Side-chain swaps in a minibinder against an Ahrensia response regulator

We start with a helical minibinder of 93 residues that lays its third and fourth helices against its target, a response regulator from Ahrensia. Every structure here, and every verdict on binding, is computed rather than measured.

Target sequence: MVLDASSVIRKVAKRILTSEDMVVVEAKNSAEAISMASAQMPDYIIVDAGMNEGQSEDLIRQLRALDRKKDAKIICCMTQVDLASMMRAKRAGADEFLLKPFDRKQLMSQFRTIRKAA

Starting design: PSPRVREAAREVLRALKEVRSGSGSFEDLFSALERAIEAARESIERGEYSMRVYLAMLEKLKSSLEKYRDSDPAKVQRLLSEAIEFMELFLAQ

Structure prediction before any mutation:
Amino acid sequence: MVLDASSVIRKVAKRILTSEDMVVVEAKNSAEAISMASAQMPDYIIVDAGMNEGQSEDLIRQLRALDRKKDAKIICCMTQVDLASMMRAKRAGADEFLLKPFDRKQLMSQFRTIRKAA
Amino acid sequence: PSPRVREAAREVLRALKEVRSGSGSFEDLFSALERAIEAARESIERGEYSMRVYLAMLEKLKSSLEKYRDSDPAKVQRLLSEAIEFMELFLAQ
């Protein structure tokens, strides 16, 4: 799942991930993401830290609560590093972080286990 | 993360705790941060691009501590506590 308000960011991420043979679902807001995760929990979730007016930690917490197996990898995407925000996201259940702008190498570094296993 | 990155991170964690407790110096902490920054840069050069966020965090932490070390003790204590927690989680993976 790629969750970002920017259609440009979602399309870039989707193009890269699809080229690596991944099935990609997009969400443009938190309600859409929760609905999709409730129906079928993704293996990987990329969440924009600016989502929900900068309150992405509540969304991360909700997504983690829906993940009964605790198998989903939640990647928090941000434009600048802020240690306090990173720690709030970690406490909410984020697994990793990604800086915007990102290229293919940076994005795919989050998915190395999948490529290695293939 | 690489063994070099992990070892440098352990040194940073130790130095953070020592400064927070008053038993260590900022100079030792900055030296540990510089070694951790170098290790992260080397790791990125070898293709561990996930270390880019870690490098940015270390650089930001160092600059923030340099800025506030003599002017805002409360902010420094908050930064140290947050950094210690981050480093403990980083090393646990």

On binder helix 3, Y49 rests against target K105 and Q106, S50 makes a backbone hydrogen bond with target S109, and R52 hydrogen-bonds to target Q106 and the backbone of P101. The binder's V53, A56 and M57 cover a hydrophobic stretch of the target: V81, L83, M86 and F97 to L99. From helix 4, E82 lies on target L83 and A84, F86 sits among target L83, M86 and M87, and E85 forms a salt bridge with target R91.

Each variant is built on, and compared with, the best design so far, which we call the reference.

1. Which direction does the affinity for the target move with Y49S, R52M and A56R? Prediction: downward. Serine is too short to rest on target K105 and Q106 as tyrosine does, and methionine gives up both hydrogen bonds of R52. The new R56 still meets target V81. Fresh contacts elsewhere, including a hydrogen bond from binder Q93 to target K90, apparently fail to compensate.

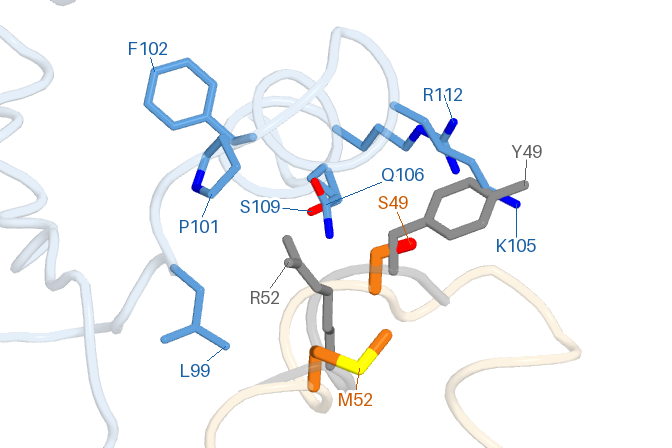
Y49S and R52M near target P101, K105 and Q106, with old side chains gray, new ones orange and target residues blue. Each close-up shows one of several predicted models, with close polar atoms joined by dashes; the text follows the consensus of the predictions, so the two can differ.

2. Gain, loss or no change from S50A, R52K and A83I? Prediction: loss. Lysine keeps the charge and reaches target Q106, but makes neither hydrogen bond of arginine's broad, forked head. The backbone bond to target S109 also goes, while I83, like the alanine before it, only grazes target L83.

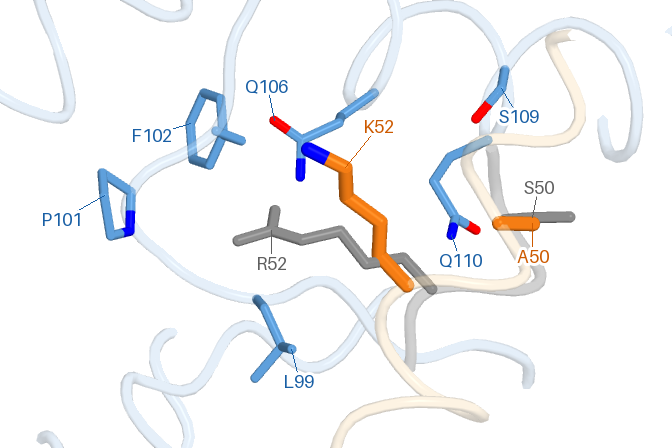
R52K and S50A beside target P101, Q106 and S109.

3. Is binding impaired by Y49L, L79I and F86M? Prediction: yes, impaired. L49 holds target K105 but lets go of Q106. M86 loses the ring's contact with target L83, and position 79 no longer brushes that leucine either. Thinner hydrophobic cover is a plausible cause, though we cannot separate the swaps.

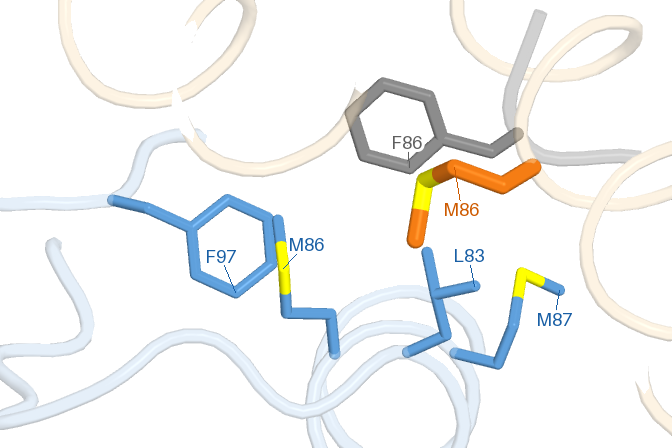
F86M among target L83, M86, M87 and F97.

4. Is the variant with G47V and L79M a stronger binder? Prediction: no, it is a much weaker one. In the reference, G47 only skims target R112 and L79 skims target L83. The variant cannot be placed reliably on the target, so contacts offer no explanation. Perhaps the binder's loop needs a backbone shape that glycine adopts more easily than valine.

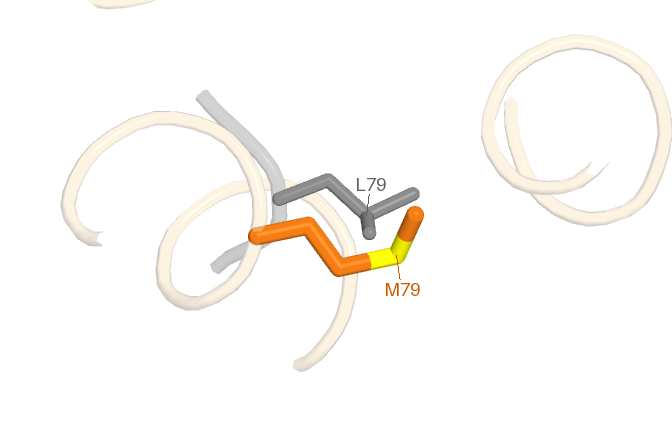
L79M on the binder, with no target residue near enough to draw.

5. Which way does affinity move with S50A and M57T? Prediction: upward. A50 loses the backbone bond to target S109, and where methionine lies against target L83 and M86, the shorter threonine makes only glancing contact. The contacts do not explain the gain, and neither swap can claim it alone. Both are carried into the new reference.

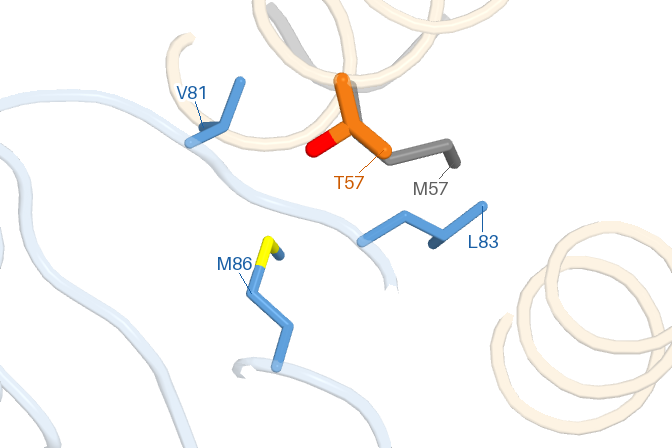
M57T facing target V81, L83 and M86.

6. Gain, loss or no change from A50L, A83Y and L89I? Prediction: loss. L50 now reaches target Q110, Y83 reaches target L83, and I89 keeps leucine's contacts with target M87 and K90. But R52 loses its bond to target P101, and binder K60 and E82 come away from target V81 and L83, respectively. The added bulk may shift how the helices sit.

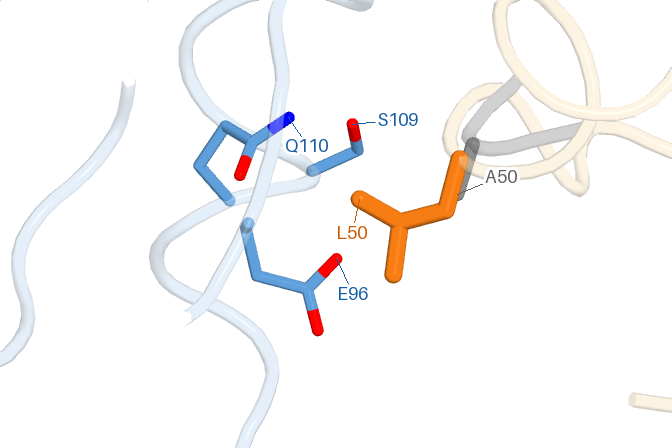
A50L near target E96, S109 and Q110.

7. Is binding impaired by A50L, R52W and E85D? Prediction: yes, impaired. L50 settles against target S109 and Q110, and the shorter D85 keeps the salt bridge to target R91 while leaving M87. Tryptophan touches target Q106 without either of arginine's hydrogen bonds, which suggests that size is no substitute for them.

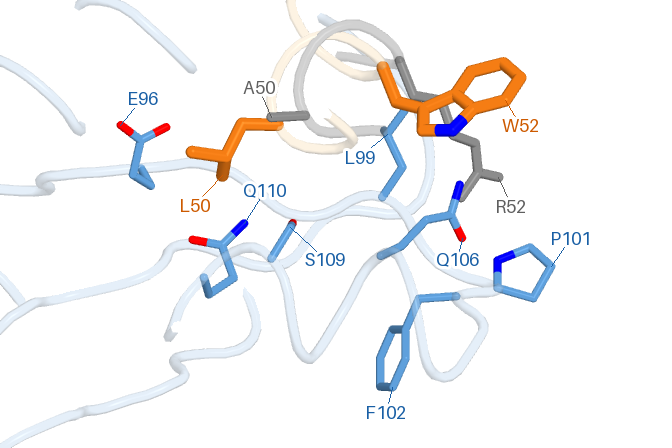
R52W and A50L with target P101, Q106, S109 and Q110.

8. Is the variant with A50T, R52V and F86V a stronger binder? Prediction: no, it is far weaker. No trustworthy bound arrangement emerges, so we reason from the old contacts. A valine side chain cannot hydrogen-bond to target P101 or Q106, and is probably too small to replace F86 over target L83 and M87.

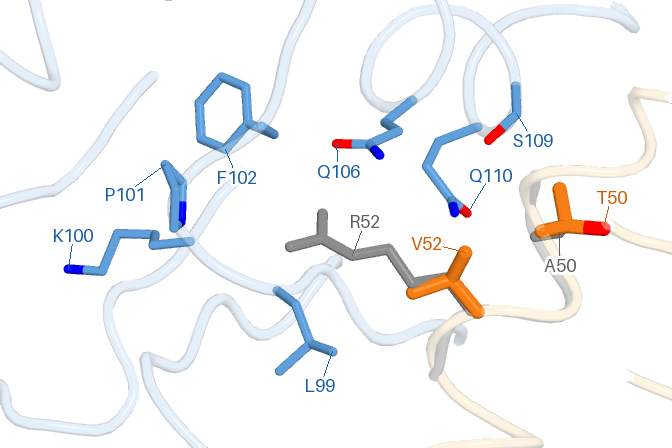
R52V and A50T, laid onto the reference's pose, near target P101, Q106 and S109.

9. Where does affinity go with L58F, E82D and L89F? Prediction: upward. F89 keeps target K90 and trades M87 for F97, an aromatic pairing that may help. D82 stays on target L83 but leaves A84, and position 58 has no lasting target contact before or after. Elsewhere, binder Y54 gains a hydrogen bond to target E96, and binder A50 meets target Q110. The credit belongs to the set, which gives us our new reference.

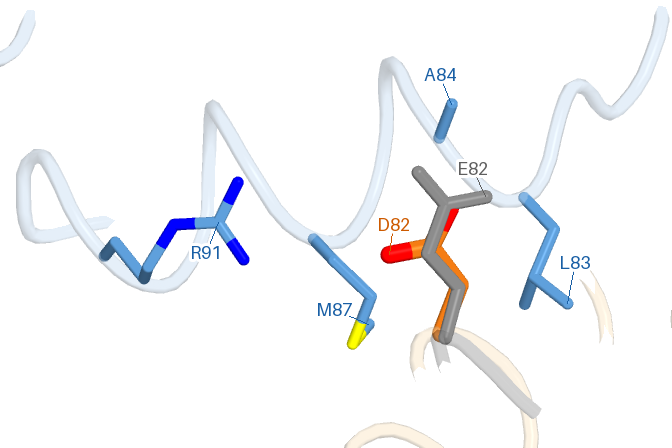
E82D beside target L83, A84, M87 and R91.

10. Gain, loss or no change from Y49E, A83W and F89D? Prediction: a large loss. The model finds no dependable placement for this binder. Acids replace the rings that lie on target K105 and Q106 and on target K90 and F97, and attraction to those lysines presumably cannot repay the lost packing. Tryptophan may also crowd target L83.

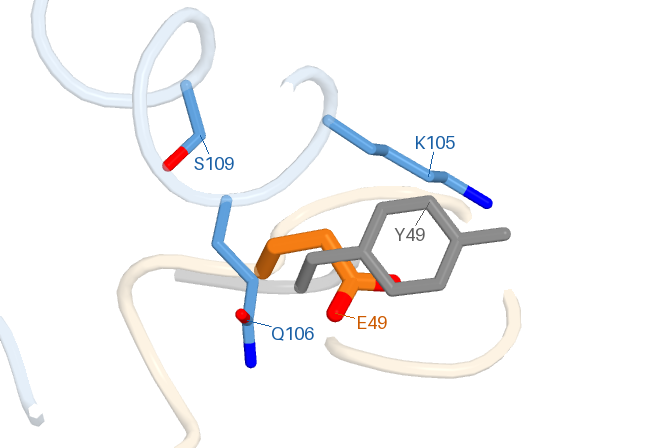
Y49E with target K105, Q106 and S109.

11. Is binding impaired by S25P, R52K and K75R? Prediction: yes, impaired. Binder positions 25 and 75 make no sustained contact with the target in either form. K52 leans on target Q106 but loses the hydrogen bonds to it and to P101, making this swap the likeliest cause.

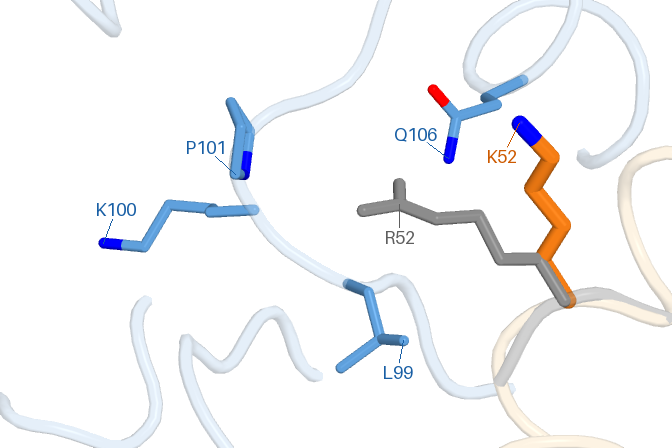
R52K near target L99, K100, P101 and Q106.

12. Is the variant with just S25P and R52K a stronger binder? Prediction: no, it is weaker. The same two hydrogen bonds vanish, and binder A50 exchanges its packing against target S109 and Q110 for a backbone bond to S109. So the decline does not require K75R, though an indirect effect of the proline remains possible.

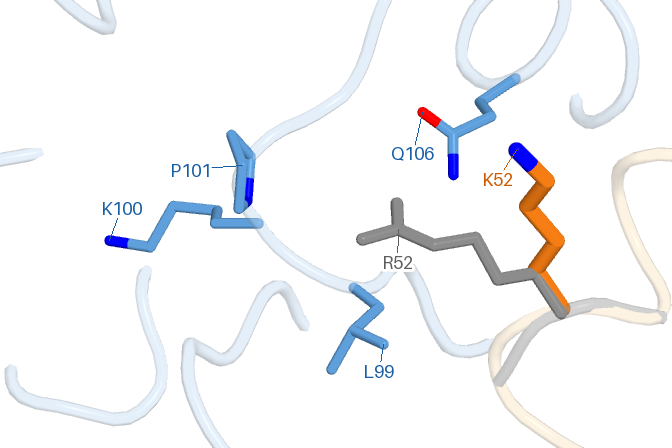
R52K facing target Q106 and the stretch from L99 to P101.

13. Which direction does affinity move with E45R and Y49L? Prediction: nowhere; it stays about level. Position 45 remains off the interface. Leucine covers target K105 and Q106 as tyrosine does and adds a backbone hydrogen bond to Q106, so an aromatic ring seems dispensable here. We keep the reference as it is.

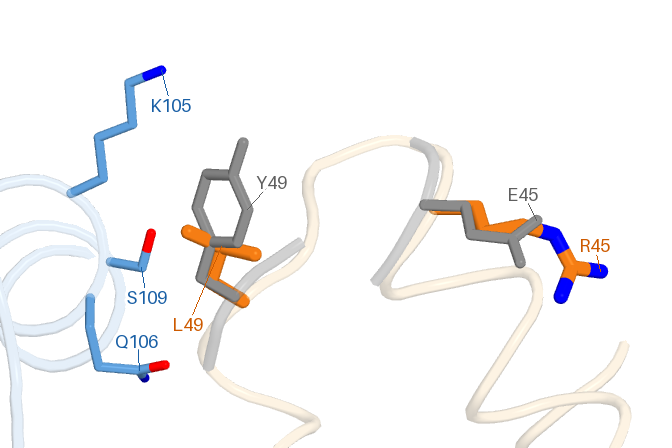
Y49L and E45R, shown with target K105, Q106 and S109.

14. Gain, loss or no change from T57S, D82N and A83Q? Prediction: a large loss. Without threonine's methyl group, S57 hardly reaches target M86. N82 slips off target L83, and Q83 loses even alanine's faint touch there. Binder F89 also parts from target F97. Despite some new contacts nearby, the fit over the hydrophobic patch seems to suffer.

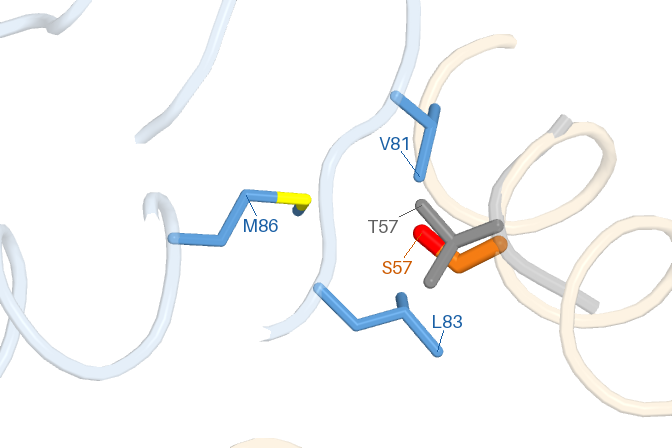
T57S opposite target V81, L83 and M86.

15. Is binding impaired by R52K, D82N and E85D? Prediction: yes, severely. Lysine again lacks arginine's hydrogen bonds, N82 only brushes target L83, and D85 keeps target M87 but loses the salt bridge to R91. Aspartate does the reverse in variant 7, suggesting that it takes glutamate's length to hold both.

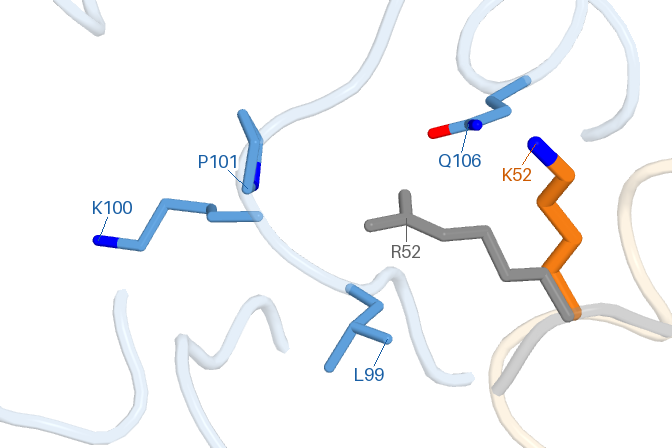
R52K alongside target L99, P101 and Q106.

16. Is the variant with Y49L and R52K a stronger binder? Prediction: no, it is weaker. L49 makes the same contacts as in variant 13, where it is tolerated. K52 forms neither of arginine's hydrogen bonds and merely skims target L99 and Q106, so suspicion falls on the lysine again.

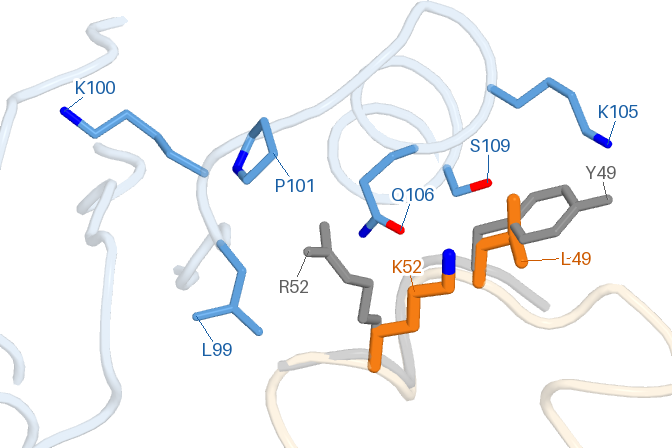
Y49L and R52K near target L99, P101, K105 and Q106.

17. Which way does affinity move with V53A, E85S and F89W? Prediction: sharply downward. A53 keeps target F97 but falls short of L99, and S85 forfeits the salt bridge to target R91. Tryptophan retains target K90 and F97 and adds M87, yet that wider reach apparently cannot offset the two shortened side chains.

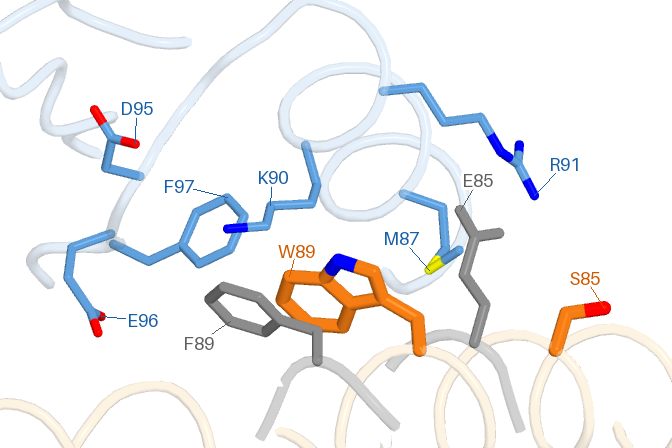
F89W and E85S beside target M87, K90, R91 and F97.

18. Gain, loss or no change from E48D and Y49L? Prediction: essentially no change. Neither acid at binder loop position 48 engages the target. L49 again rests on target K105 and Q106 with a backbone bond to the latter, while R52 loses its packing against that glutamine but keeps its hydrogen bonds. The reference stands.

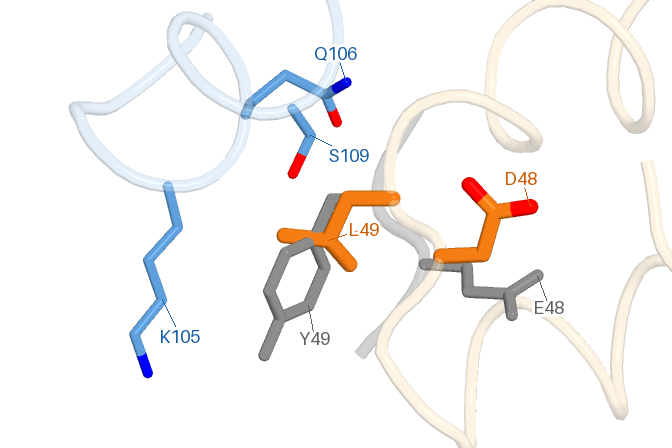
Y49L and E48D, shown with target K105, Q106 and S109.

The best design overall is variant 9, which carries S50A, M57T, L58F, E82D and L89F. It is predicted to bind far better than the starting design, and its interface is modelled with confidence.

Final design: PSPRVREAAREVLRALKEVRSGSGSFEDLFSALERAIEAARESIERGEYAMRVYLATFEKLKSSLEKYRDSDPAKVQRLLSDAIEFMEFFLAQ

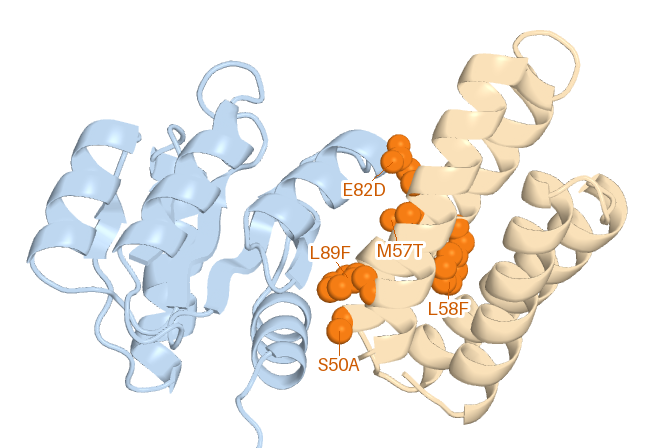
The whole final complex, with the target pale blue, the binder pale orange and side chains that differ from the start as orange spheres.

So what does this target want from a binder? On helix 3, the predictions favor arginine at 52, hydrogen-bonded to target Q106 and the backbone of P101. Every variant that replaces it fares worse, even with lysine, although none changes it alone. They also favor tyrosine or leucine at 49 against target K105 and Q106, valine at 53 over target F97 and L99, and the compact pair of A50 and T57. Binder Y54 adds a hydrogen bond to target E96.

On helix 4, the predictions favor phenylalanine at 86 over target L83 and M87, and at 89 against target K90 and F97. Beside these rings sit two acids, D82 on target L83 and E85, long enough to span target M87 and R91. F89 and D82 arrive together with F58, so their separate worth is unknown.

The changes to avoid, all judged from combined swaps, are shrinking the side chains at 53, 85 or 86, placing acids at 49 and 89, putting asparagine at 82, adding bulk at 50 or 83, and replacing the loop glycine at 47. In these models, extra contact seems to matter less than keeping the arginine's hydrogen bonds, the salt bridge and the hydrophobic fit between them.